# Engineering a nanobody against CysO-cysteine peptidase

The target was CysO-cysteine peptidase: MLCIDKDKLSEIEKEARQSYPVECCGLLLGTNTSEKKVIEVRSIRNTNTERSHDRYEIEGREFIKADKEAARKGLQIIGIYHSHPDHPAIPSDFDTEHAWCGYSYLIAAVENGIKIEIRSWVFDDEKKVFQEEEINES

The starting nanobody, numbered sequentially rather than by an antibody scheme, was: DVQLVESGGGLVQPGGSLRLSCVASGFTFSSYVMGWVRQAPGKGLEWVSEIARRGITDYADSVKGRFAISRDNAKNTLYLQMNRLKPEDTAVYYCARGEYDDDSYKYAGQGTQVTVSS

A model of the two together, with the target as the first chain:
Amino acid sequence: MLCIDKDKLSEIEKEARQSYPVECCGLLLGTNTSEKKVIEVRSIRNTNTERSHDRYEIEGREFIKADKEAARKGLQIIGIYHSHPDHPAIPSDFDTEHAWCGYSYLIAAVENGIKIEIRSWVFDDEKKVFQEEEINES
Amino acid sequence: DVQLVESGGGLVQPGGSLRLSCVASGFTFSSYVMGWVRQAPGKGLEWVSEIARRGITDYADSVKGRFAISRDNAKNTLYLQMNRLKPEDTAVYYCARGEYDDDSYKYAGQGTQVTVSS
Repeated sequence: MLCIDKDKLSEIEKEARQSYPVECCGLLLGTNTSEKKVIEVRSIRNTNTERSHDRYEIEGREFIKADKEAARKGLQIIGIYHSHPDHPAIPSDFDTEHAWCGYSYLIAAVENGIKIEIRSWVFDDEKKVFQEEEINES
Repeated sequence: DVQLVESGGGLVQPGGSLRLSCVASGFTFSSYVMGWVRQAPGKGLEWVSEIARRGITDYADSVKGRFAISRDNAKNTLYLQMNRLKPEDTAVYYCARGEYDDDSYKYAGQGTQVTVSS
């Protein structure tokens, strides 16, 4: 279960609409004690220039920079978000091949730049597939 | 007292492999980004690789695809697997703890010498 405040979710929705038809991406920073709780949303520039409408890339250096900053705040990276312009909020084969165990993958589908559907997923190492994760909006 | 003890260096022919280890003590190892830096003869320090607390990695272009950083948080140990070694990889290799506030590298030992020569 991923706990996220309404204002943090709205930040992601706004970015997904503004980036349409290009995929946006970023990191979910927070705590993971009894449940995952998003404290901060950090947008990252999508560096996949060749397939930016159906793929995203976050450089390892950007991830590690964010991890150091999270550590200073007493937070950790608990997930990754990205948008799917005109595609369902379901992980692609590309997402599955590059999945990290235990990270939430929050996907914002943006239909025609307007209609938003958001779903969250976690990779199941045993079955080698994503399992849908409940979002608890507050 | 933070201590970082590197080992696993040696003399190897071009194309060979080495595995470096770094045993950490005096701090909570799992709470820090860790990395490797190296110093070739007559040159300054060069960043080689870093690994996030939860295992995401990054590499200098010169070693990408040949070197693999890893960590075992249960053993407080950082590793660098070095494959397809080249003469330009010859250097003293230092284990480093990620420090954001002063941008300096922390290392507690003398490093471990890697020499790639035919």

All structures and effects described here were computed, and none was measured in an experiment.

## The second binding loop and its flanks

The first mutant carried I56H. Binder I56 had rested against target F63 and W100. Predicted affinity rose, and the replacement was kept. H56 retained both aromatic neighbours and also reached target Y103, forming a hydrogen bond with it. Binder R54 moved its hydrogen bond from the backbone of target I77 to that of C101, while binder V33 and A52 lost contact with target I64 and F63, respectively. Histidine probably suited this patch because its ring can both lie against aromatic groups and pair with a tyrosine hydroxyl.

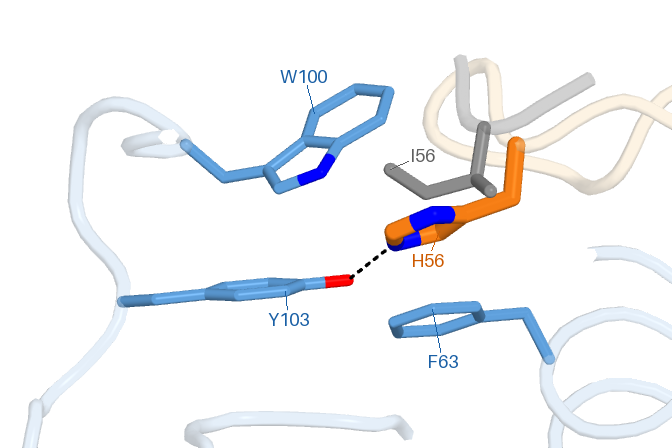
I56H beside target F63, W100 and Y103, with the old side chain in gray, the new one in orange and target residues in blue. The close-ups each come from a single predicted structure, whose polar contacts are dashed; the description keeps to bonds found in a majority of the models.

Next came D58T, at a binder residue that lay against G60 and R61 in a helical part of the target. The mutant ranked lower than the best design so far and was dropped. T58 kept both contacts, but binder E50 switched its salt bridge from target K68 to R61. Binder W47 also met R61, and R54 returned to the backbone of target I77. Removing the negative charge beside R61 may have drawn E50 away from a more useful pairing.

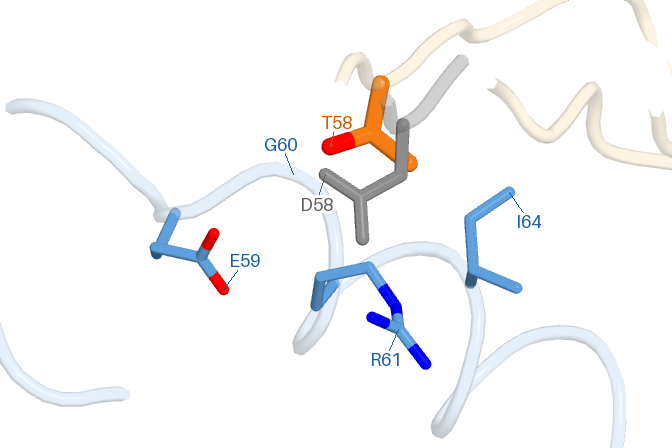
D58T with target E59, G60, R61 and I64.

D58W replaced the same aspartate, next to target G60 and R61, with tryptophan. Predicted affinity fell sharply, and D58 stayed. The complex could not be modelled reliably, so the new contacts were unknown. Added bulk on top of the lost charge was a plausible cause.

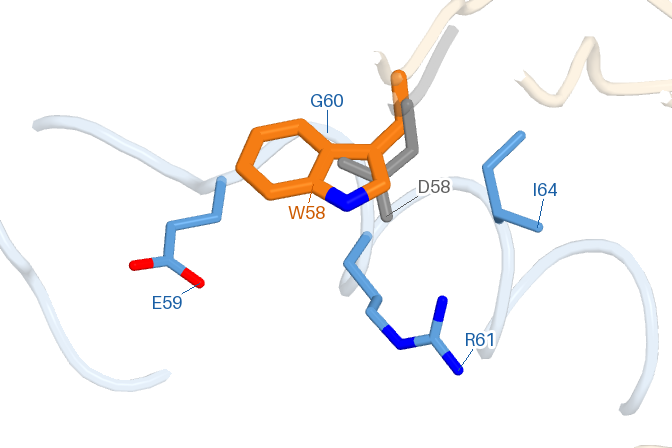
D58W with target E59, G60, R61 and I64.

In A52Y/R54E, the binder alanine had touched target D67, and the arginine had contacted target Y103 and the backbone of C101. This mutant ranked far lower and was discarded. No dependable binding arrangement emerged. Crowding by tyrosine or a new negative charge near target D67 could have been responsible, but the pair did not separate these effects.

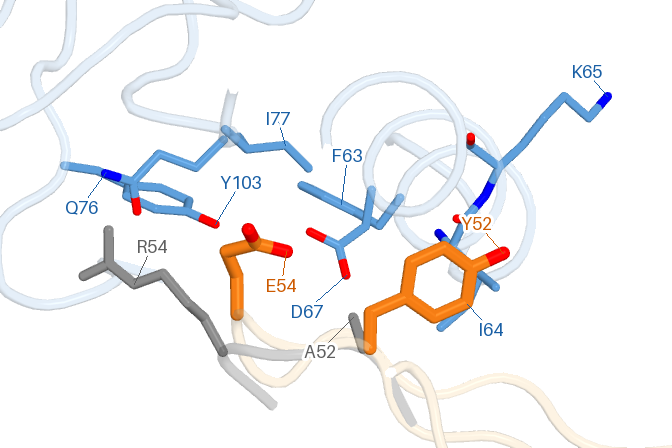
A52Y/R54E laid onto the earlier design's pose, with target F63, I64, K65, D67, Q76, I77 and Y103.

## The third binding loop and the residues facing the target helix

S104G removed a binder side chain that had no stable contact with the target. The ranking was essentially unchanged, and the replacement was not adopted. Glycine made no lasting contact either, although binder Y100 now leaned on target R72. The serine side chain appeared to contribute little.

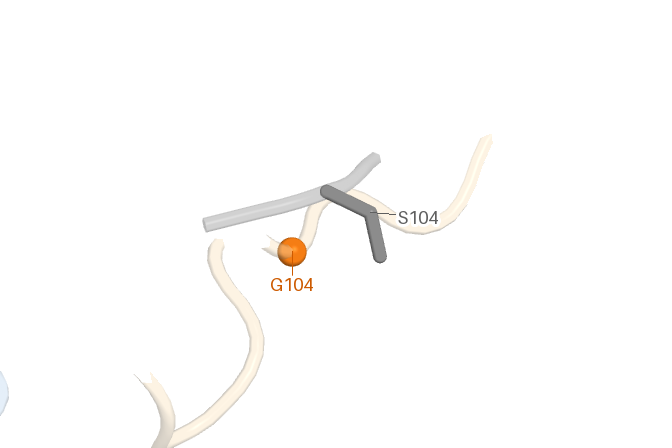
S104G, with no target residue near enough to be drawn.

A52Y was then made alone, enlarging the binder residue that sat against target D67. Predicted affinity dropped steeply, so alanine was retained. The position of the nanobody was again uncertain. Tyrosine was thus damaging even without R54E, probably because the space against the helix was too small for its ring.

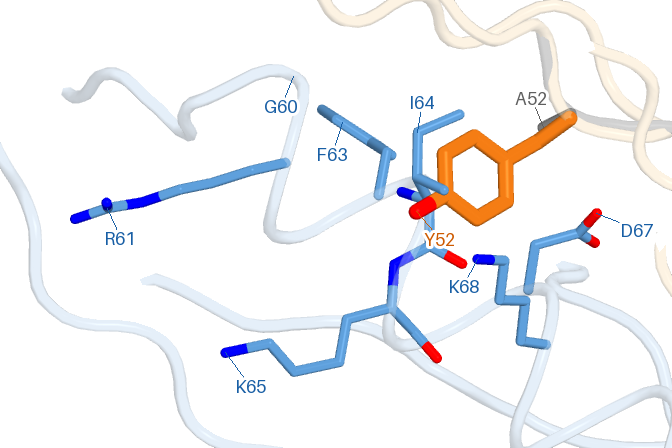
A52Y laid onto the earlier design's pose, with target G60, R61, F63, I64, K65, D67 and K68.

R53F/Y100H altered two binder loops. R53 had formed a salt bridge with target D67, hydrogen-bonded to the backbone of D67 and L75, and touched A71. Binder Y100 had touched target A71 and bonded through its own backbone to R72. The mutant ranked far lower and was rejected. Its complex was too uncertain to inspect. Phenylalanine cannot reproduce the polar bonds of an arginine side chain, which made R53F a likely cause, though Y100H may have contributed.

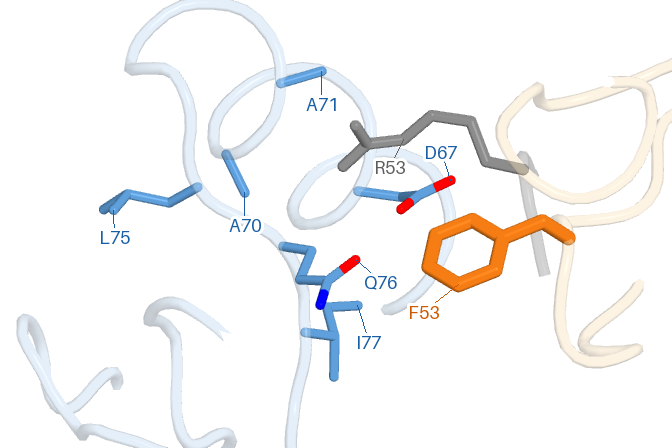
R53F with target D67, A70, A71, L75, Q76 and I77.

D58Y/Y100D exchanged the binder aspartate near target G60 and R61 with the tyrosine near A71 and R72. A large fall in predicted affinity followed, and neither replacement was kept. No trustworthy contacts could be assigned. The result resembled that of D58W, suggesting that aromatic rings fitted poorly at position 58, but the share due to Y100D was unknown.

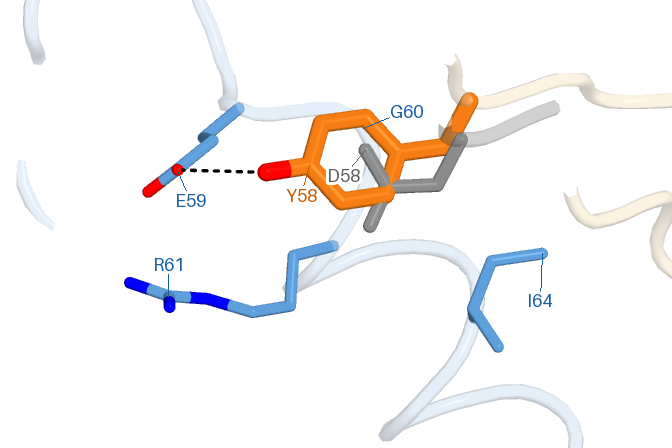
D58Y with target E59, G60, R61 and I64.

Y100Q changed only the binder tyrosine beside target A71 and R72. Predicted affinity held about level, and the best design so far kept its tyrosine. Q100 still touched A71 but lacked the backbone hydrogen bond to R72. Neither that bond nor the aromatic ring seemed essential.

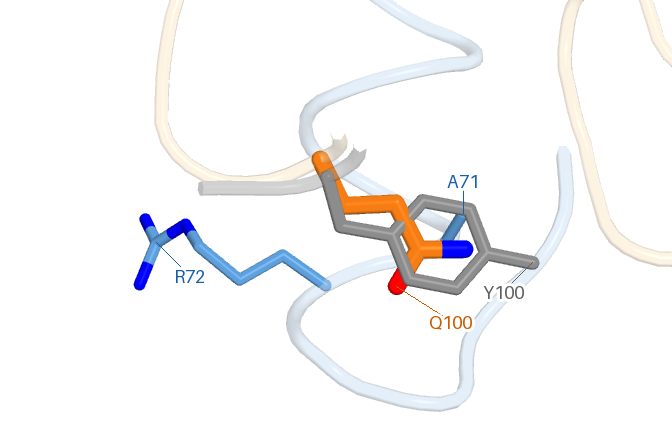
Y100Q with target A71 and R72.

D58Q/D103E lengthened two binder side chains, one against target G60 and R61 and the other just brushing target K68. The mutant ranked lower and was set aside. Q58 kept the same neighbours, while E103 only grazed K68 and R72. The contacts offered little explanation, although a cost for losing the charge at position 58 would fit every replacement tried there.

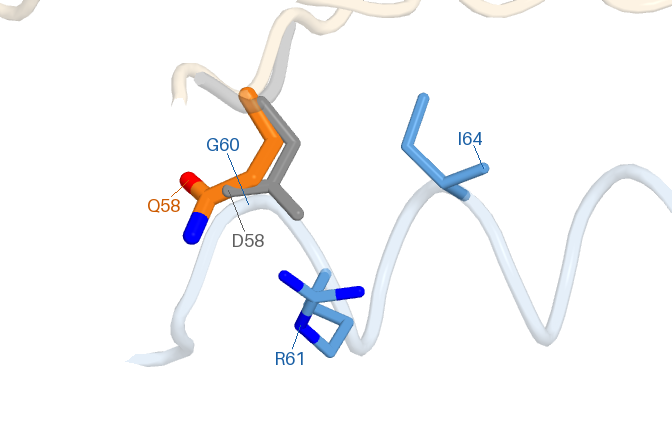
D58Q with target G60, R61 and I64.

G98T added a side chain where the binder had made no persistent target contact. Predicted affinity rose, and G98T joined I56H in the best design so far. T98 lay against target K68, the salt-bridge partner of binder E50. The short, branched side chain probably filled unused space beside the lysine.

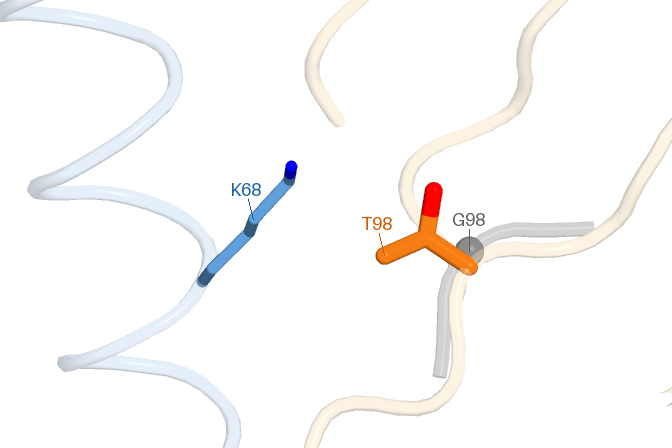
G98T with target K68.

## The strand and loops around target I64, D67 and Y103

I51W replaced a binder residue that had made only glancing contact with target I64. The mutant ranked far lower and was not carried forward. No reliable complex was obtained. This position usually points into the nanobody core, so tryptophan may have distorted the support for the neighbouring contact residues.

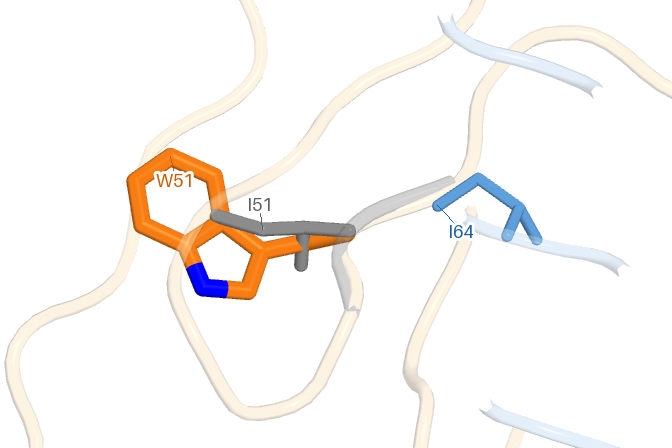
I51W with target I64.

In E50I/Y100W, binder E50 had touched target I64 and paired with K68, while binder Y100 had rested on target A71 and R72. Predicted affinity fell greatly, and both original residues stayed. The nanobody could not be placed with any certainty. Isoleucine cannot form the salt bridge, and tryptophan might have been too large, but neither replacement was tested alone.

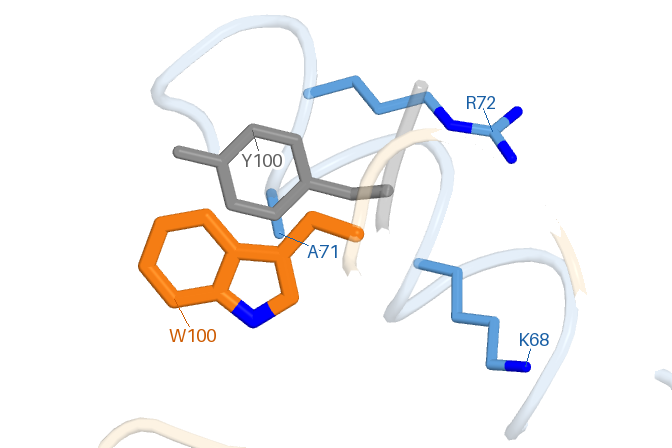
Y100W with target K68, A71 and R72.

H56I restored the starting residue where binder histidine had contacted target F63, W100 and Y103. The mutant ranked far below the best design so far, which kept H56. Isoleucine still met F63 and W100 but lost both the contact and the hydrogen bond with Y103. This supported the inference that reaching Y103 gave histidine its advantage.

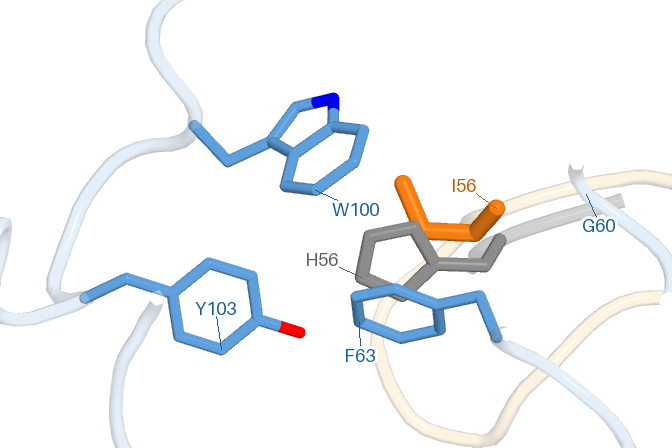
H56I with target G60, F63, W100 and Y103.

R53N shortened and neutralized the binder residue that had engaged target D67, A71 and L75. Predicted affinity dropped sharply, and arginine was retained. N53 scarcely reached D67. Binder A52, H56 and D58 also lost their close fit against target D67, Y103 and G60, respectively. These wider losses suggested that R53 anchored the whole loop.

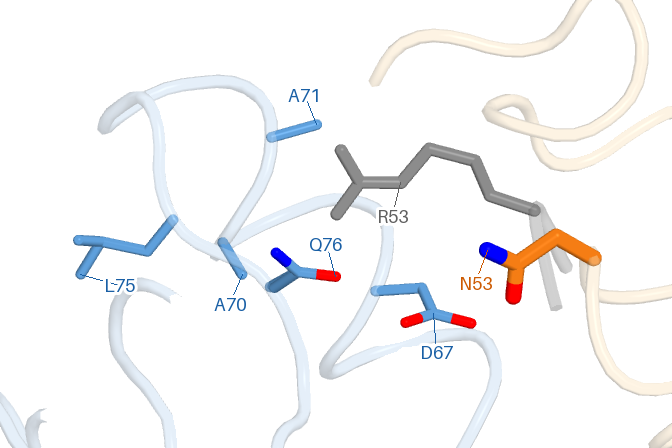
R53N with target D67, A70, A71, L75 and Q76.

S31G/R54P changed a binder serine without stable target contacts and the arginine that had touched target Y103 and bonded to the backbone of C101. The mutant ranked higher, and both replacements were kept. G31 made no lasting contact, and P54 only skimmed target D67, W100 and Y103, so the contacts did not explain the gain. Proline may have stiffened the loop beside R53, or glycine may have relaxed the first loop, but neither could be credited alone.

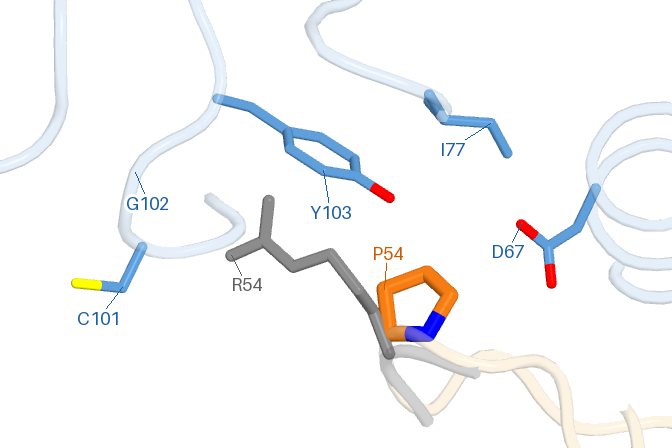
R54P with target D67, I77, C101, G102 and Y103.

## The interface as a whole

The best design overall carried S31G/R54P/I56H/G98T: DVQLVESGGGLVQPGGSLRLSCVASGFTFSGYVMGWVRQAPGKGLEWVSEIARPGHTDYADSVKGRFAISRDNAKNTLYLQMNRLKPEDTAVYYCARTEYDDDSYKYAGQGTQVTVSS

It ranked far higher than the starting nanobody, and its interface was predicted with confidence. In this model, binder Y100 lay against target K68, A71 and R72, and binder D103 formed a salt bridge with R72. Binder K64 sat near target R61, a possible source of repulsion that was not tested.

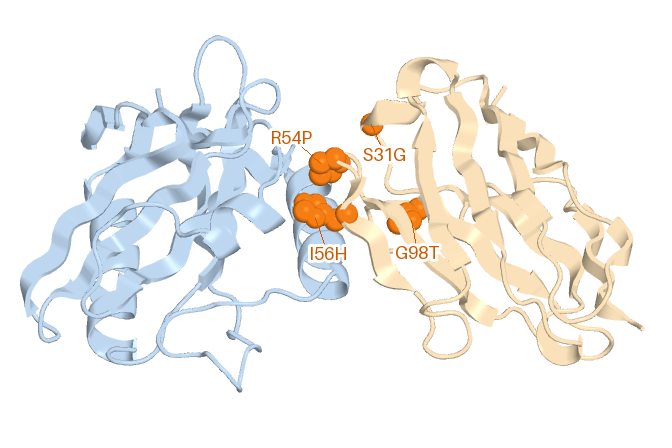
The final complex, with the target in pale blue, the binder in pale orange and side chains that differ from the start as orange spheres.

Against this target, the predictions favored a binder that complemented the charges along the helix: R53 for target D67, E50 for target K68 and D58 beside target R61. The case for E50 was the least direct, since it was replaced only in a pair. They also favored histidine at binder position 56 for the aromatic patch of target F63, W100 and Y103, a small residue at 52, and threonine at 98 against target K68. Binder G31 and P54 were favored together, while position 100 tolerated glutamine and 104 tolerated glycine. The predictions argued against large aromatic side chains at binder positions 51, 52 and 58, against removing the charge at 53 or 58, and against a purely hydrophobic residue such as isoleucine at 56.